Biochemist: This site on the YbaB/EbfC DNA-binding family protein from Nocardia farcinica mixes a proline-containing loop, exposed aromatic rings, an aspartate and several arginines. How does a nanobody cover the nonpolar parts while accommodating the charges?

The target sequence is MTEDLERLAGHVAELDAAVHAVRGTACSPDGSVYMEVDIYGAITRLQLTDFAMERGPQRLAQLVTTCHDRAHAAAVTAARAAHDSVRAQQDSRGLR

The starting nanobody, numbered sequentially rather than by an antibody scheme, is QVQLQESGGGLVQAGGSLRLSCAASGSTSSINVMGWYRQAPGKEREFVAGIANDGDTDYADSVKGRFTISRDNDTVYLQMNSLKPEDTAVYYCAAISYSYNPRYGPALYWGQGTQVTVSS

Modelled complex:
Amino acid sequence: MTEDLERLAGHVAELDAAVHAVRGTACSPDGSVYMEVDIYGAITRLQLTDFAMERGPQRLAQLVTTCHDRAHAAAVTAARAAHDSVRAQQDSRGLR
Amino acid sequence: QVQLQESGGGLVQAGGSLRLSCAASGSTSSINVMGWYRQAPGKEREFVAGIANDGDTDYADSVKGRFTISRDNDTVYLQMNSLKPEDTAVYYCAAISYSYNPRYGPALYWGQGTQVTVSS
Repeated sequence: MTEDLERLAGHVAELDAAVHAVRGTACSPDGSVYMEVDIYGAITRLQLTDFAMERGPQRLAQLVTTCHDRAHAAAVTAARAAHDSVRAQQDSRGLR
Repeated sequence: QVQLQESGGGLVQAGGSLRLSCAASGSTSSINVMGWYRQAPGKEREFVAGIANDGDTDYADSVKGRFTISRDNDTVYLQMNSLKPEDTAVYYCAAISYSYNPRYGPALYWGQGTQVTVSS
């Protein structure tokens, strides 16, 4: 009973850790902006090239916004994939 | 370590077309963006067109509707239609790899350049 609850808590923690560890990335096709984002949409990394200074502030702001949207979408997709992978591994161990 | 080889430049009359190619070799799995820049004599180098790993593209306003960038594996093409004398420049292929380590900036690789000359 207590051991079953500890095993379940371990499985939940393993799923939670895998989902929150993923990052999504995107770059603007002109090479100005690279971004890494977590599943909550927090920017964990932002890189600009010297080309970013040539775009002007309005265009650069648009490129950053687009990169953020794309990176966040990639993070959500990666989180679903990570969840399914860990879940499959847990199910495989449970058959033992 | 990425190496870029451009081809396809040349002399063409106004209204004509050219297709540039850029083949990447070396550590190409690290490339995030490939694209084209150009530099006319006495001018600063300017962005022409780029393509990201996910297939997203961007163009300078001066070439929209006339130029098309595309990618096949590690080779990027620039189809240039309705060429104008002001398109005359050396065209450089560029590849950009963003470092996973936050202490390093992006790695930027350049080709040797290929001359495009548009006569009136």

Structural biologist: All the structures and outcomes here are computed by a prediction model, so real binding may differ. Each design is compared with the reference, the best design so far.

Biochemist: Take D56F, in CDR2. What does the aspartate touch?

Structural biologist: Asp56 rests against the target's Pro29 and forms a salt bridge with its Arg70. The mutation is predicted to stabilize the complex, and this design becomes the reference. Phe56 gives up the salt bridge but packs against both residues and reaches the target's Thr66. Nonpolar contact seems to be worth more here than the charge.

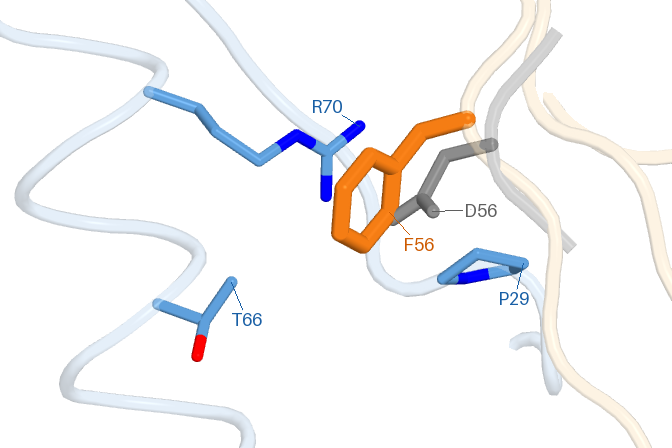
Close-up of D56F with the old side chain in gray, the new one in orange, and target residues Pro29, Thr66 and Arg70 in blue. Throughout, dashed lines are the polar contacts of just the one model drawn; some don't hold up in repeat predictions, and the text doesn't count them.

Biochemist: What about G50S, also in CDR2?

Structural biologist: Gly50 only grazes the target's Pro29. Serine is predicted to destabilize the complex. It donates a hydrogen bond to the Pro29 backbone, but the binder's Asn32, Val33 and Tyr98 lose contact with the target's Cys27, Pro29 and Thr49, respectively. Making room for a side chain probably disturbs the surrounding fit.

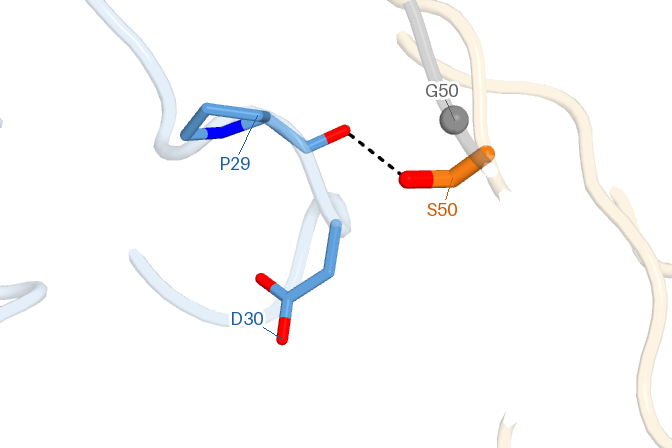
G50S beside the target's Pro29 and Asp30.

Biochemist: And A52L, further along that loop?

Structural biologist: Ala52 lightly brushes the target's Cys27, Pro29 and Arg70. The prediction is that leucine destabilizes the complex. It packs against Cys27, Ser28 and Pro29, yet the binder's Asn32 leaves Cys27, and its Asp58 comes close to the target's like-charged Asp30. The extra bulk may shift how the nanobody sits.

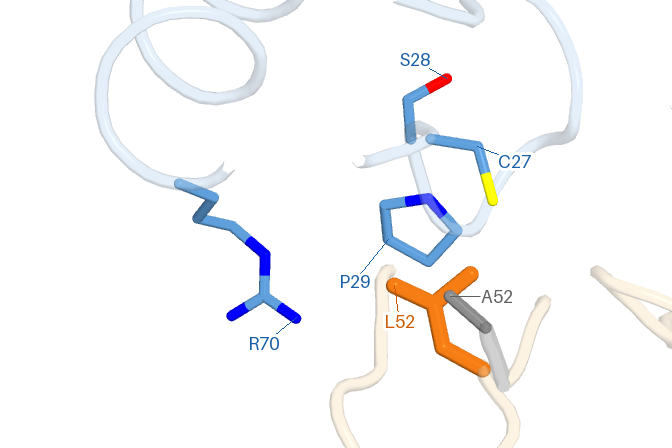
A52L with the target's Cys27, Ser28, Pro29 and Arg70.

Biochemist: What happens with N32K in CDR1?

Structural biologist: Asn32 lies against the target's Cys27. Predicted stability stays about the same, so the asparagine remains. Lysine keeps that contact and finds no salt bridge, while the binder's Tyr98 slips off the target's Thr49. The added charge apparently has nothing to pair with.

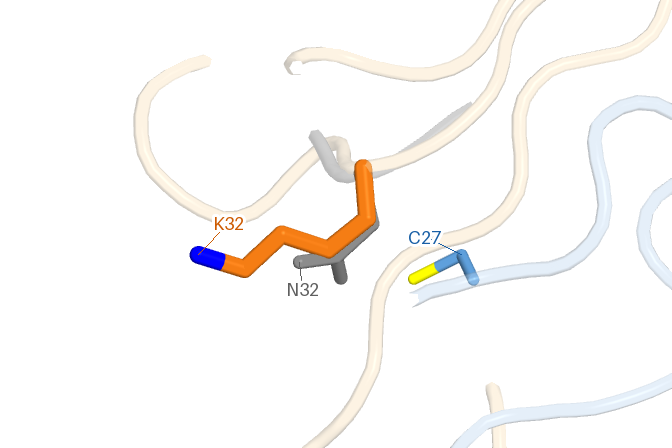
N32K next to the target's Cys27.

Biochemist: How does Y104H fare, in CDR3?

Structural biologist: Tyr104 makes only glancing contact with the target's Gln47. The swap is predicted to leave stability essentially unchanged and is not kept. Histidine has no steady partner, which suggests the ring here contributes little. New contacts elsewhere, including a hydrogen bond from the binder's Tyr37 to the target's Arg55, bring no net benefit.

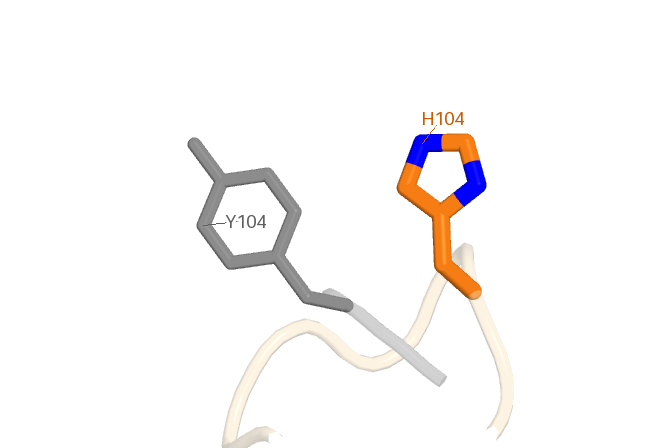
Y104H, with no target residue near enough to be drawn.

Biochemist: Back in CDR2, what does D54S do?

Structural biologist: Asp54 forms a salt bridge with the target's Arg70. Replacing it is predicted to destabilize the complex greatly. Serine has no lasting target contact, and new packing between the binder's Tyr100 and the target's Arg45 does not compensate. With phenylalanine at 56, Asp54 is the arginine's remaining acidic partner, which probably explains the cost.

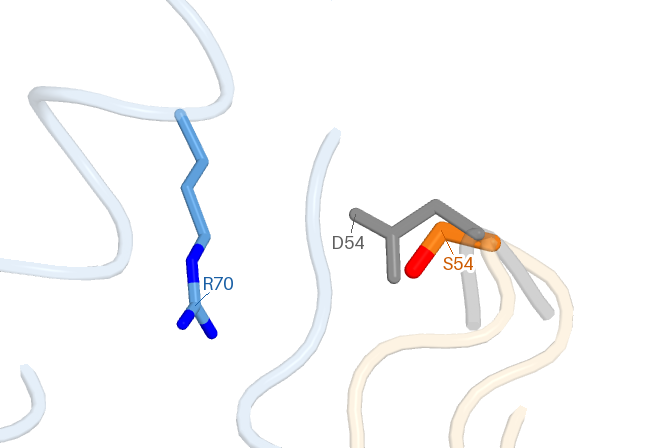
D54S and the target's Arg70.

Biochemist: S99T adds a methyl group in CDR3. What is there to begin with?

Structural biologist: Ser99 has a backbone hydrogen bond to the target's Arg45. Threonine has little predicted effect on stability, and the reference stands. It loses that bond and just skims the target's Gln47, while the binder's Val33 and Tyr98 each shed some packing. The contacts don't explain why these losses are tolerated.

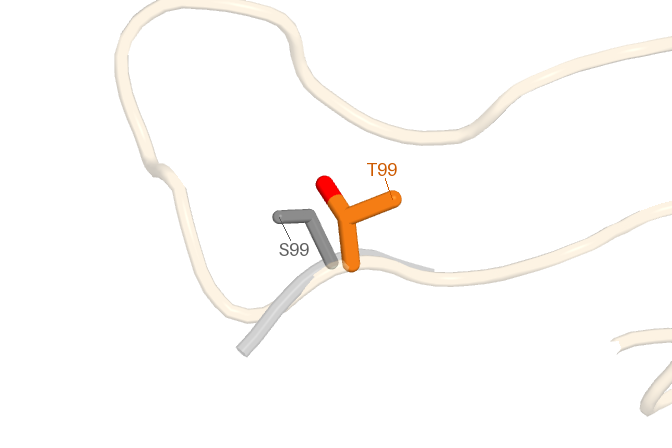
S99T, with no target residue within drawing range.

Biochemist: And its neighbor, with Y100T?

Structural biologist: Tyr100 also makes a backbone hydrogen bond to the target's Arg45. The complex is predicted to be about as stable as before, so tyrosine stays. Threonine preserves the bond, as one might expect for an interaction that needs no aromatic ring.

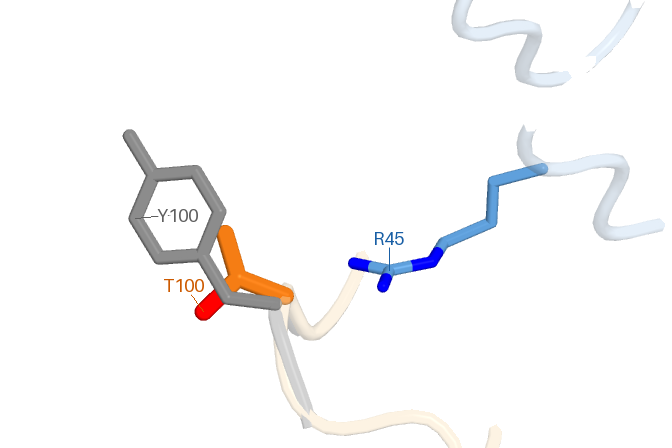
Y100T alongside the target's Arg45.

Biochemist: What about P102M, in the same loop?

Structural biologist: Pro102 sits at the edge of contact with the target's Arg45. No appreciable change in stability is predicted, and the mutation is dropped. Methionine packs against the target's Arg45 and Gln47, but the binder's Ser99 loses its hydrogen bond, and Tyr98 and Trp110 lose packing. The gains and losses seem to cancel.

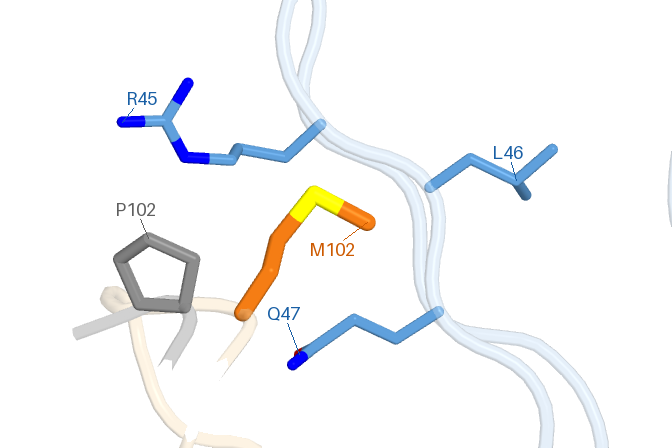
P102M with the target's Arg45, Leu46 and Gln47.

Biochemist: F56I returns to position 56. How does it compare?

Structural biologist: Phe56 lies against the target's Pro29, Thr66 and Arg70. Isoleucine is predicted to stabilize the complex further, giving a new reference. It keeps Pro29 and Arg70 but not Thr66. Elsewhere, the binder's Pro102 settles against the target's Arg45, while Tyr37, Tyr98 and Tyr100 give up contacts. Both nonpolar residues outdo aspartate, and the more compact one may fit better, though the contacts alone don't show why.

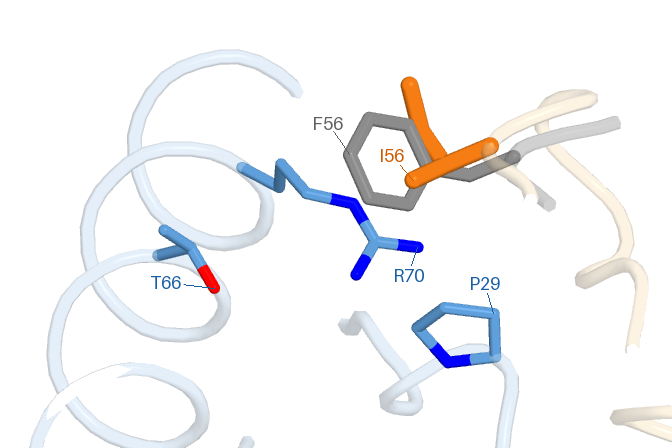
F56I among the target's Pro29, Thr66 and Arg70.

Biochemist: What does L108P do, late in CDR3?

Structural biologist: Leu108 packs against the target's Phe51. A large destabilization of the complex is predicted. Proline still touches Phe51, and the binder's Tyr37 and Trp110 join it, although Tyr98 loses the target's Gln47 and Pro102 loses Arg45. That hardly accounts for the size of the effect. Proline restricts the backbone and lacks an amide hydrogen, so it may distort CDR3.

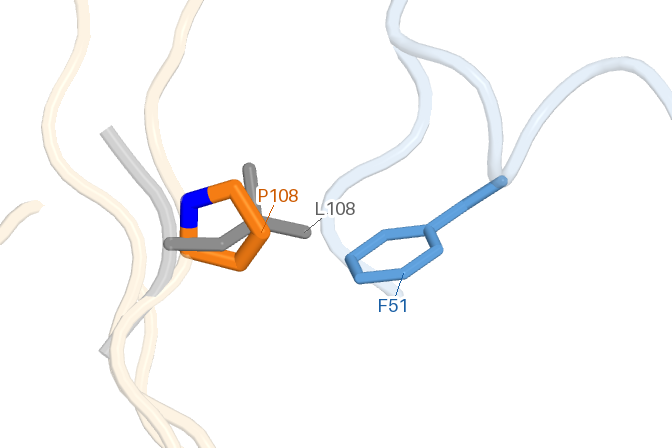
L108P against the target's Phe51.

Biochemist: And T57L in CDR2?

Structural biologist: Thr57 has only a faint contact with the target's Pro29. This mutation is predicted to destabilize the complex. Leucine is just as marginal a partner, and the binder's Tyr100 regains its backbone hydrogen bond to the target's Arg45, so the contacts offer no explanation. Threonine may simply suit the local backbone better.

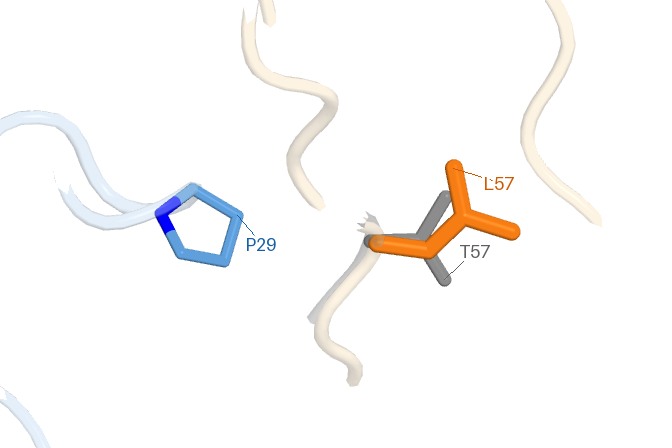
T57L near the target's Pro29.

Biochemist: What happens at position 99 with S99V?

Structural biologist: Ser99 still has its backbone hydrogen bond to the target's Arg45. Valine, by prediction, destabilizes the complex. It loses the bond and merely grazes Arg45, and the binder's Pro102 comes off that residue too. Threonine also lost the bond, with no net cost in an earlier reference, so the hydroxyl it shares with serine may be what matters.

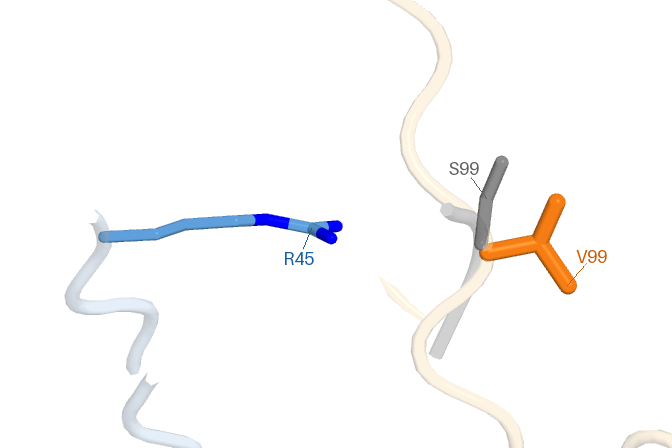
S99V beside the target's Arg45.

Biochemist: How about V33A in CDR1?

Structural biologist: Val33 presses against the target's Cys27, Pro29 and Gly31. Trimming it is predicted to stabilize the complex, and this design takes over as the reference. Alanine touches those residues and Ser28 only lightly, and the binder's Ile96 loses the target's Phe51. With no gain in packing to point to, relief of crowding against the target loop is a plausible guess.

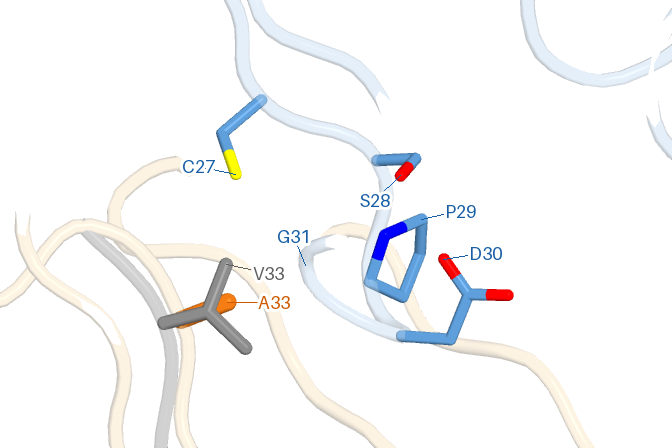
V33A facing the target's loop from Cys27 to Gly31.

Biochemist: What does D54Q do?

Structural biologist: Asp54 is still paired with the target's Arg70. Glutamine is predicted to destabilize the complex severely. It loses the salt bridge and only brushes the target's Thr25, Ala26 and Cys27, and contacts gained in CDR3 do not make up for it. Since a short and a long neutral residue both fare so poorly, the negative charge is probably what counts.

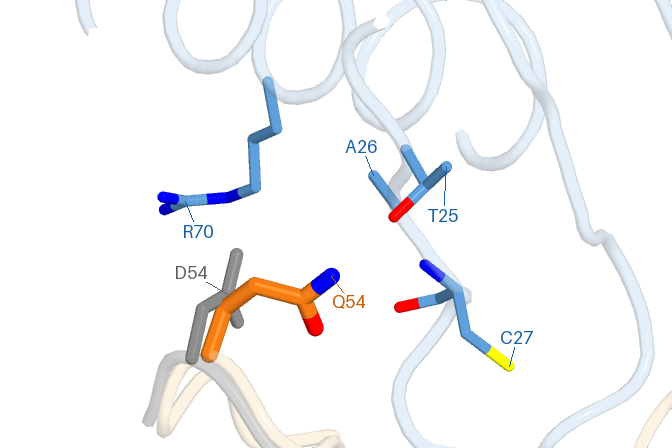
D54Q with the target's Thr25, Ala26, Cys27 and Arg70.

Biochemist: Y98F removes a hydroxyl in CDR3. What does the tyrosine touch?

Structural biologist: Tyr98 packs against the target's Cys27, Tyr34 and Gln47 and hydrogen bonds to the backbone of its Gly31. The change is predicted to destabilize the complex. Phenylalanine keeps the packing and adds the target's Thr49, but cannot make the hydrogen bond. The binder's Tyr104 also loses a backbone bond to Gln47, and gains by Tyr37, Tyr100 and Trp110 fall short. The hydroxyl likely anchors the ring to the target loop.

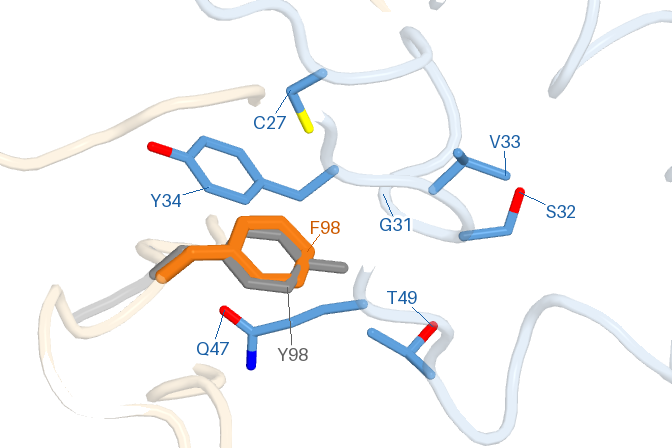
Y98F with target residues including Cys27, Gly31, Tyr34, Gln47 and Thr49.

Biochemist: Which design comes out best overall?

Structural biologist: The one carrying V33A/D56I. It is predicted to stabilize the complex greatly relative to the start, and its interface is modelled with confidence.

Its sequence is QVQLQESGGGLVQAGGSLRLSCAASGSTSSINAMGWYRQAPGKEREFVAGIANDGITDYADSVKGRFTISRDNDTVYLQMNSLKPEDTAVYYCAAISYSYNPRYGPALYWGQGTQVTVSS

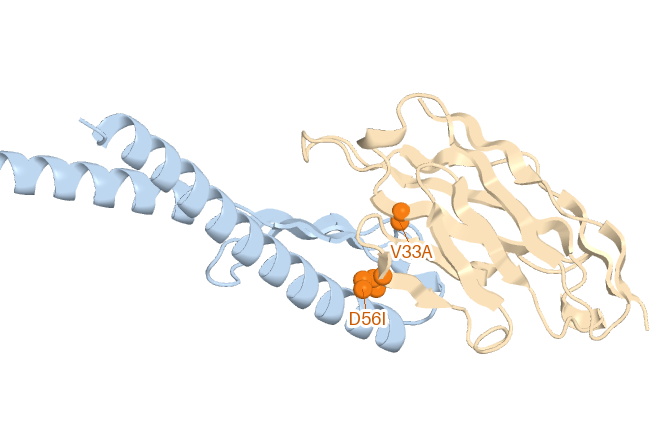
The whole final complex, with the target in pale blue, the binder in pale orange and the side chains that differ from the start as orange spheres.

Biochemist: So what does this target want from a binder?

Structural biologist: The predictions favor an aspartate at binder position 54 to pair with the target's Arg70, and a compact nonpolar residue such as isoleucine at 56 to cover Pro29 and Arg70. They favor tyrosine at 98, with its ring against the target's Cys27, Tyr34 and Gln47 and its hydroxyl bonded to the Gly31 backbone. The binder's Asp58 also forms salt bridges with the target's Arg55 and Arg59, and its Phe47 packs against Asp30 and Arg55, though neither is varied here.

Around the target's Pro29 loop, small side chains do best: alanine at binder positions 33 and 52, and glycine at 50. Positions 32, 100, 102 and 104 tolerate the substitutions tried, without benefit. The predictions argue against neutralizing 54, crowding the target loop, removing the hydroxyl at 98 or 99, and placing leucine at 57 or proline at 108.